Client: A tryptophan on a strand of RsfS, the ribosomal silencing factor from the Bacteroidota/Chlorobiota group, stands out in the site my nanobody is modelled against.

The target sequence is: MTNINQPAKQQFEHAFSGDSPDSKQIVELVTEALASKKGKDITVLDVSELTTLTDYFVVCHGTSDVQIKALADAVEEDLREKSGERVWKKEGLQGRAWVILDFVNIVVHIMSKEKREYYGIERMWNDAKVTHIAEEETE

The starting nanobody is: QLQLVESGGGLVQAGGSLRLSCTASGSYIAMGWFRQGPGKEREFVAYITFFGILTYYADSVKGRFTISRDNAKNTLYLQMNSLKSEDTAVYYCAAEDKEERKKVVWGKGTRVTVSS

The two are predicted to dock like this:
């Protein structure tokens, strides 16, 4: 049973660009993109020691379906243009109140505030190393 | 302790359909299906994250298999359509435990045989 404990994502890594920059650099690009569209309470969870699914979650909420889409588009476009990273998997829920962008080592969750509180991603990972990103005017 | 029980395997003709179930007795952060065909290594089939939103499929099953879950029953499903002889395998349910970090738990497997 030599491969029984291998996580599903270990067979997933494909470089879509010529470079594969450090995950921390990609997290910075994500948070900058979210801030550029006024994402609320942008929070980074380092889960690299807690799960096999990914290294970082980046979570924020938007105040409307339109803003949630704008936040997601900004992340996807900025990462493609600035790092060559392409989203591996992208999901949007009915009503666009929750968008997920999976970049393999980084998973971005963009939600309404209600969905963010209800699903409790941050409570699920309450033992993660947390970084809170300063909002708007304090750049 | 997280435990997984698969069911729904059986004999089916090529082109047919079959639905597998996996019931979890505990909390998990992701669940999925793997399979091992005769003389082959175990391979990834599909998985779904805790929130039931992100689904991932192996290229060989995309468009034919659908993973889903019923949170009330704590049960994962794999709907397999347009089955091919290459899909013959023992199908295993696996989950990453929510409480024991980085621990993957496996079910006993359920056999699917696709006849031509």
């Amino acid at each position: 049973m030599t491969n029984i404990n291998q996580p599903a994502k270990q067979q997933f890594e494909h470089a879509f660009s010529g470079d594969s920059p450090d995950s921390k650099q990609i997290v910075e690009l994500v948070t900058e993109a979210l801030a550029s569209k006024k994402g609320k309470d942008i929070t980074v969870l380092d889960v690299s020691e807690l799960t096999t699914l990914t290294d970082y979650f980046v979570v924020c909420h938007g105040t409307s379906d339109v803003q949630i889409k704008a936040l997601a588009d900004a992340v996807e476009e900025d990462l493609r243009e600035k790092s060559g990273e392409r989203v591996w998997k992208k999901e949007g829920l009915q009503g666009r109140a929750w968008v997920i962008l999976d970049f393999v080592n980084i998973v971005v969750h963009i939600m309404s505030k209600e969905k963010r509180e209800y699903y409790g991603i941050e409570r699920m990972w309450n033992d993660a190393k947390v970084t809170h990103i300063a909002e708007e005017e304090t750049e | 302790q997280l435990q997984l029980v698969e069911s729904g395997g059986g004999l089916v003709q090529a082109g047919g359909s079959l639905r597998l179930s996996c019931t979890a007795s505990g909390s998990y952060i992701a669940m999925g299906w793997f399979r091992q065909g005769p003389g082959k290594e175990r391979e990834f089939v599909a998985y779904i994250t805790f929130f039931g939103i992100l689904t991932y499929y192996a290229d060989s099953v995309k468009g034919r298999f659908t993973i889903s879950r019923d949170n009330a029953k704590n049960t994962l499903y794999l709907q397999m359509n347009s089955l091919k002889s290459e899909d013959t395998a023992v199908y295993y349910c696996a989950a990453e435990d929510k409480e024991e970090r980085k621990k993957v738990v496996w079910g006993k497997g359920t056999r699917v045989t696709v006849s031509s």

Consultant: That is target W98, which meets binder F51 and I53. Elsewhere, binder E96 and K102 engage the target loop around T51 and T52. Numbering runs sequentially along each chain and follows no antibody scheme. Every structure and binding effect we discuss is inferred by computation, not measured.

Client: What does I29L/A30G/T49Y do?

Consultant: This mutant scores below the start, which remains the working design. Originally, binder I29 rests against target L53 and W125, binder A30 also touches that leucine, and binder T49 has no steady partner. The mutant cannot be placed reliably, so the contacts don't show which substitution is responsible.

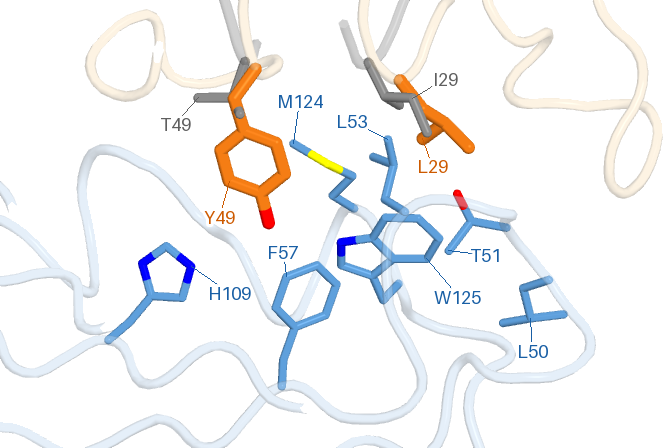
I29L and T49Y near target L53 and W125, with old side chains gray, new ones orange and target residues blue. In every panel, a dashed line is a polar contact in that particular model; the text goes by what most predictions agree on, which may be fewer bonds.

Client: And I29V/I53W/A94Y?

Consultant: Predicted affinity is higher, and this becomes the working design. Binder V29 keeps target L53 and W125, binder W53 lies against target R96 and W98 instead of W98 and I100, and binder Y94 reaches target I4, where alanine had no steady contact. The larger rings plausibly cover more surface, but the pose also shifts, and this mutant alone cannot divide the credit.

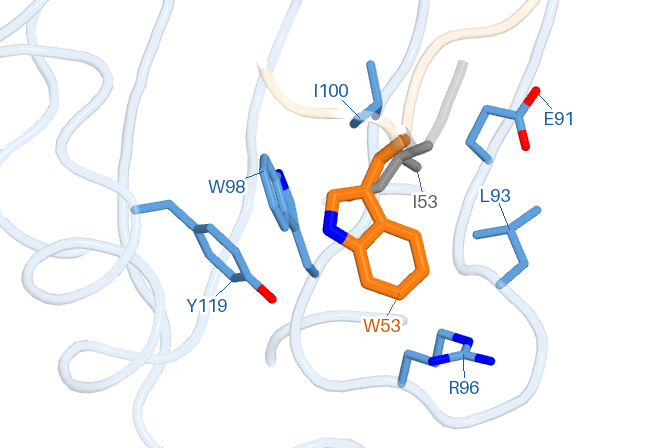
I53W beside target R96, W98 and I100.

Client: How does Y94L/E96Q fare?

Consultant: It scores far below the working design, with no dependable binding arrangement. Beforehand, binder Y94 touches target I4, and binder E96 hydrogen-bonds to target T51 and T52, including the latter's backbone. Glutamine has similar reach but no charge, so it may suit those donors less well, though losing the tyrosine could also contribute.

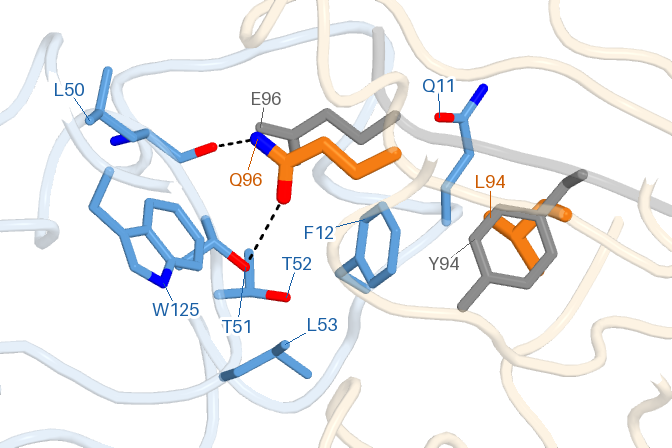
Y94L and E96Q with target F12, T51 and T52.

Client: What about R101P?

Consultant: It is predicted to be harmless, but brings no gain and isn't kept. Proline preserves the contact with target L50 while giving up arginine's salt bridge to target D127. That bridge seems to add little, perhaps because water competes for the charges.

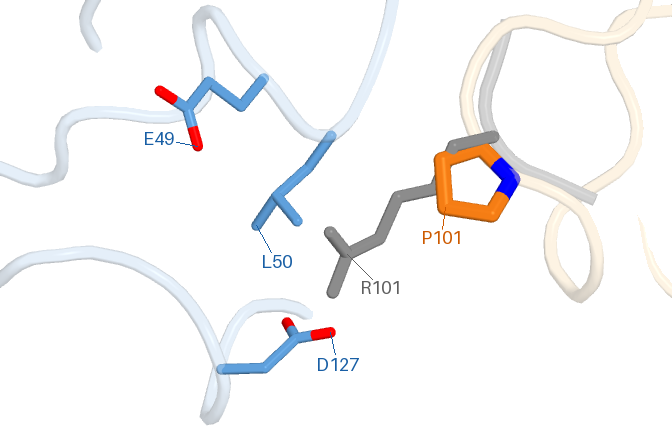
R101P near target E49, L50 and D127.

Client: What happens with F50M/F51W/Y56R?

Consultant: Predicted affinity is about the same, so the working design stays. Binder M50 loses target M124, while binder W51 keeps that methionine but loses target W98 and I121. Binder R56 gives up tyrosine's contacts with target W88 and K89, forming a salt bridge to target D102 and hydrogen bonds to the backbone of target L53 and V104. The pose shifts, and gains may offset losses.

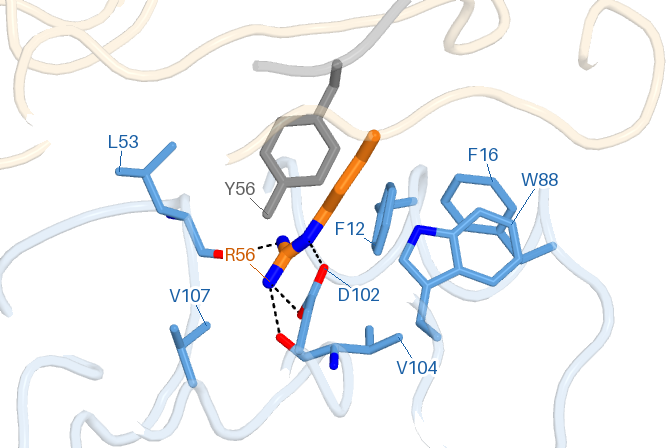
Y56R among target F12, L53, W88, D102 and V104.

Client: And E96Y by itself?

Consultant: The modelled interaction gets much weaker, and the binder has no convincing placement. A bulky, neutral ring probably cannot reproduce glutamate's hydrogen bonds to target T51 and T52.

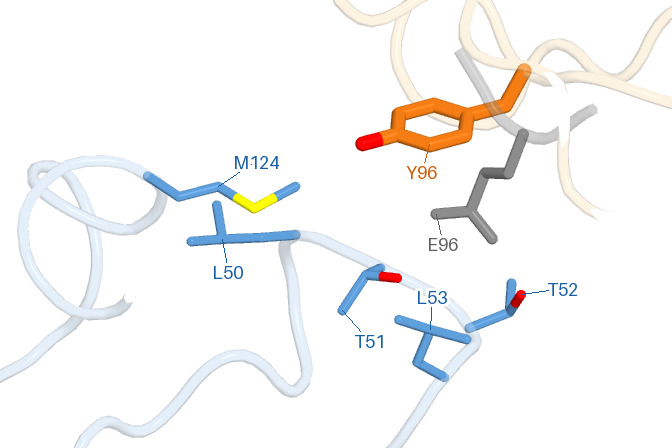
E96Y laid onto the earlier design's pose, near target T51 and T52.

Client: Where does W53F/R101L land?

Consultant: It scores below the working design. Binder F53 retains target W98 and trades target R96 for I100 and Y119. Binder L101 retains target L50 without the bridge to target D127. Since proline loses that bridge harmlessly, the smaller ring at binder position 53 is the likelier cause, though it isn't isolated.

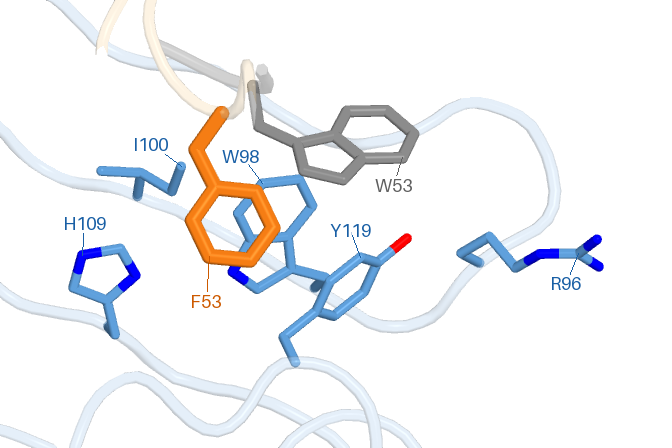
W53F with target R96, W98, I100 and Y119.

Client: What is the prediction for Y56H/E96N?

Consultant: The pair is predicted to weaken binding greatly, leaving no trustworthy pose. In the working design, binder Y56 hydrogen-bonds to target D102 and touches target W88 and K89, while binder E96 holds the target's threonine pair. Asparagine is shorter than glutamate and neutral, which makes it my suspect, though histidine may share the blame.

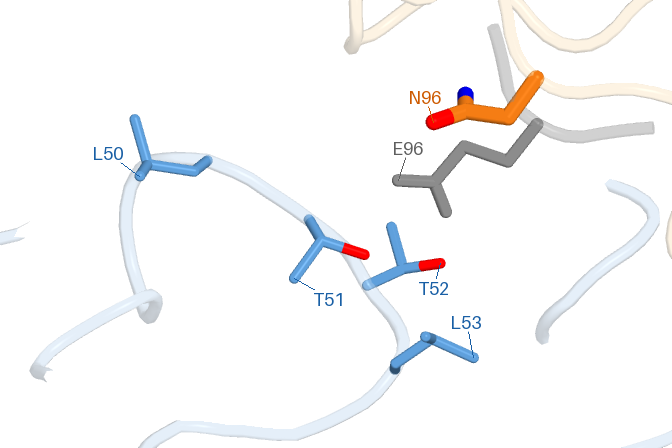
E96N laid onto the earlier design's pose, beside target L50 through L53.

Client: How about E96S?

Consultant: Predicted affinity is far lower, and the binder's position is again uncertain. Serine can hydrogen-bond, but is probably too short to span target T51 and T52. With large, small and similarly sized neutral replacements all faring poorly, I infer that this loop favors glutamate's combination of charge and reach.

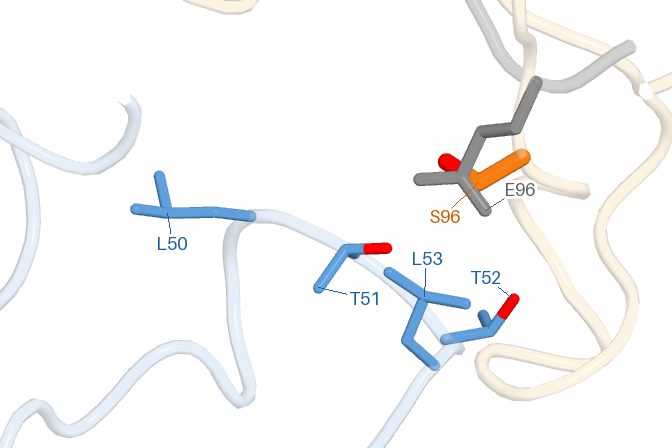
E96S next to target L50, T51, T52 and L53.

Client: What does the reversion Y94A do?

Consultant: It is predicted to be harmful, so tyrosine stays. The contact with target I4 disappears and the pose shifts, with binder F34 losing target P7 and binder A30 regaining target L53. This isolates a benefit of binder Y94, which may help seat the target's N-terminal segment.

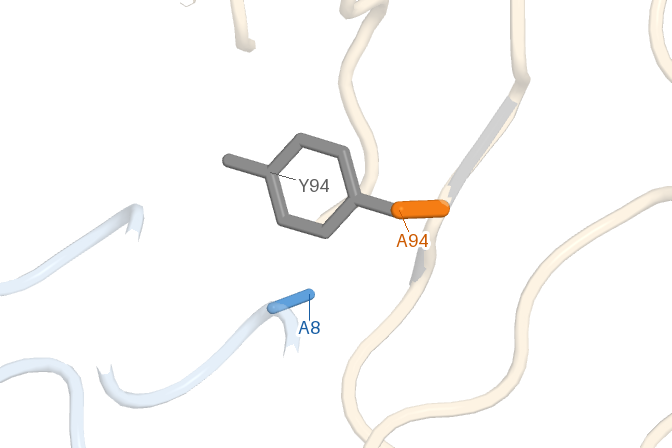
Y94A near target A8, with the old binder laid onto the new pose.

Client: And F51W/L54K?

Consultant: The modelled interaction gets stronger, and both substitutions enter the working design. Where leucine touched target I100, binder K54 makes a salt bridge to target D102 and a hydrogen bond to target N5. Binder W51 meets target Y119 in place of W98, I121 and M124, and binder W53 gains target L53 and F57. Pairing with the aspartate is a plausible reason, but neither substitution is tested alone.

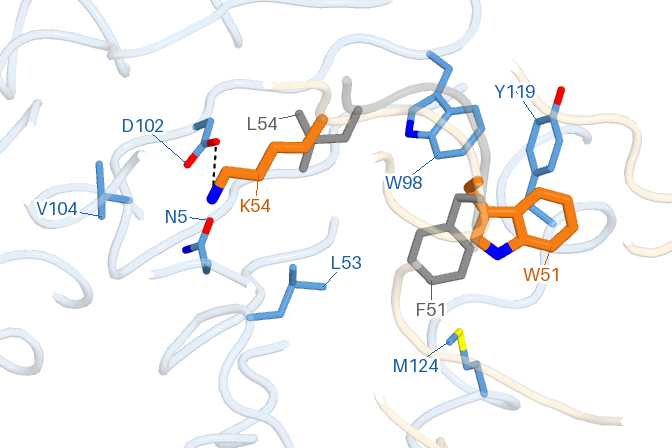
L54K and F51W with target N5, D102 and Y119.

Client: What comes of K54R?

Consultant: It is predicted to strengthen binding greatly and is carried forward. Arginine keeps the salt bridge to target D102. In place of lysine's bond to target N5, it hydrogen-bonds to the backbone of target L53 and V104 and lies against target F12 and W88. Its flat guanidinium group can donate hydrogen bonds in several directions and sit against aromatic rings, which likely explains the gain at unchanged charge.

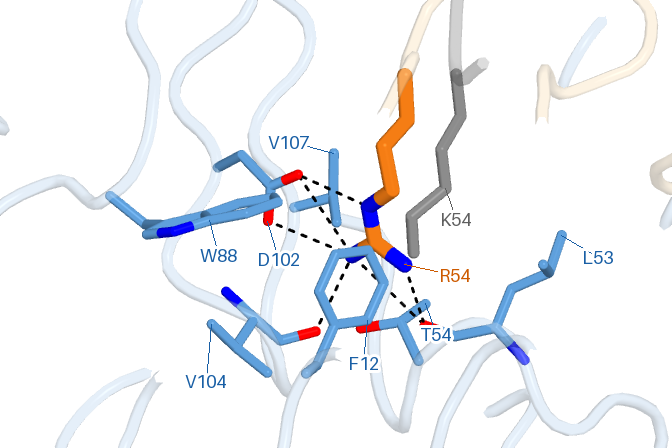
K54R among target F12, L53, W88, D102 and V104.

Client: How does F50Q/W53S compare?

Consultant: This mutant scores far below the working design and cannot be positioned with confidence. Before the change, binder F50 touches target M124, and binder W53 nestles among target L53, F57, W98, I100, V107 and H109. Polar replacements probably leave this largely hydrophobic surface poorly covered, though their separate costs are unknown.

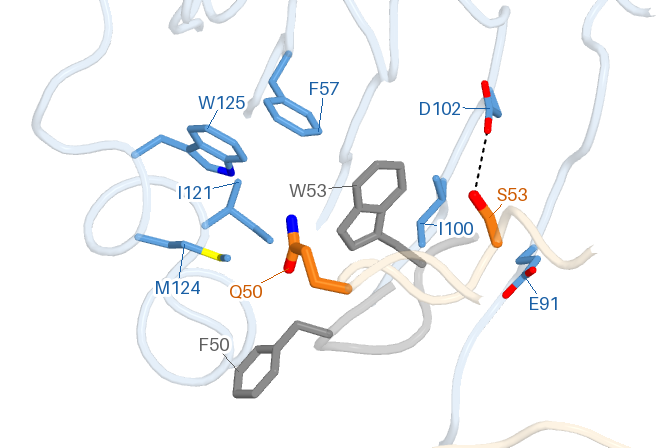
W53S and F50Q with target F57, I100 and M124.

Client: What about T49L/W53L/T55E?

Consultant: Predicted affinity is much lower, and no reliable complex emerges. In the working design, binder T49 touches target L53, and binder T55 makes a backbone hydrogen bond to target K89. Leucine at binder position 53 is hydrophobic but may be too small to fill tryptophan's place. Either of the other substitutions could also hurt.

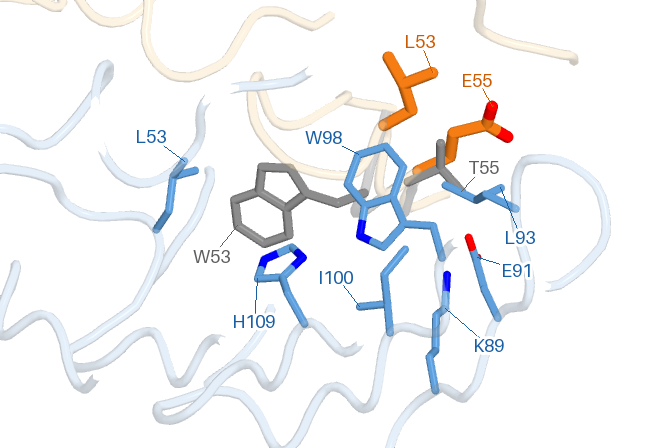
W53L and T55E laid onto the earlier design's pose, near target K89, W98 and I100.

Client: And A30Q/Y56H/R101N?

Consultant: It scores about level with the working design and isn't adopted. Binder Q30 keeps target L53 and adds a hydrogen bond to target T52. Binder H56 keeps target W88, exchanging target Q11 and F12 for A8 and a hydrogen bond to K89. Binder N101 stays against target L50 but loses the salt bridge. These changes may be small or may cancel.

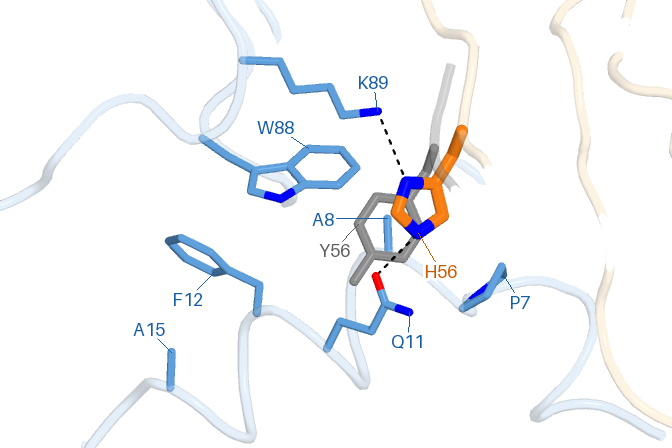
Y56H near target A8, F12, W88 and K89.

Client: Which design comes out best overall?

Consultant: The one carrying I29V/F51W/I53W/L54R/A94Y. It scores far above the start, and its interface is predicted with confidence.

Its sequence is: QLQLVESGGGLVQAGGSLRLSCTASGSYVAMGWFRQGPGKEREFVAYITFWGWRTYYADSVKGRFTISRDNAKNTLYLQMNSLKSEDTAVYYCYAEDKEERKKVVWGKGTRVTVSS

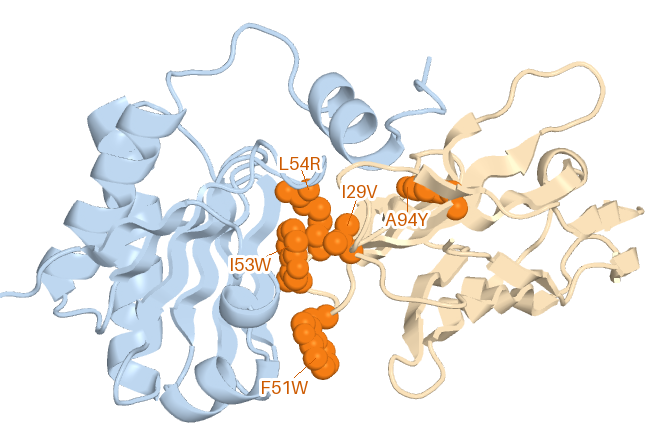
The whole final complex, with the target pale blue, the binder pale orange and side chains that differ from the start as orange spheres.

Client: So what does this target want from a binder?

Consultant: The predictions favor charged anchors alongside an aromatic center. Glutamate at binder position 96 suits target T51 and T52. Arginine at binder position 54 pairs with target D102 and nearby backbone, and scores far above lysine. Tryptophan at binder position 53 covers the hydrophobic patch around target F57, W98 and I100. Tyrosine at binder position 94 is predicted to help where tested, although it has no steady target contact in the final model.

Binder position 101 appears tolerant, and position 56 accepts arginine or histidine in some combinations, without net gain. The predictions argue against neutral replacements for binder E96 and, less certainly because other substitutions accompany them, against smaller side chains in place of binder W53.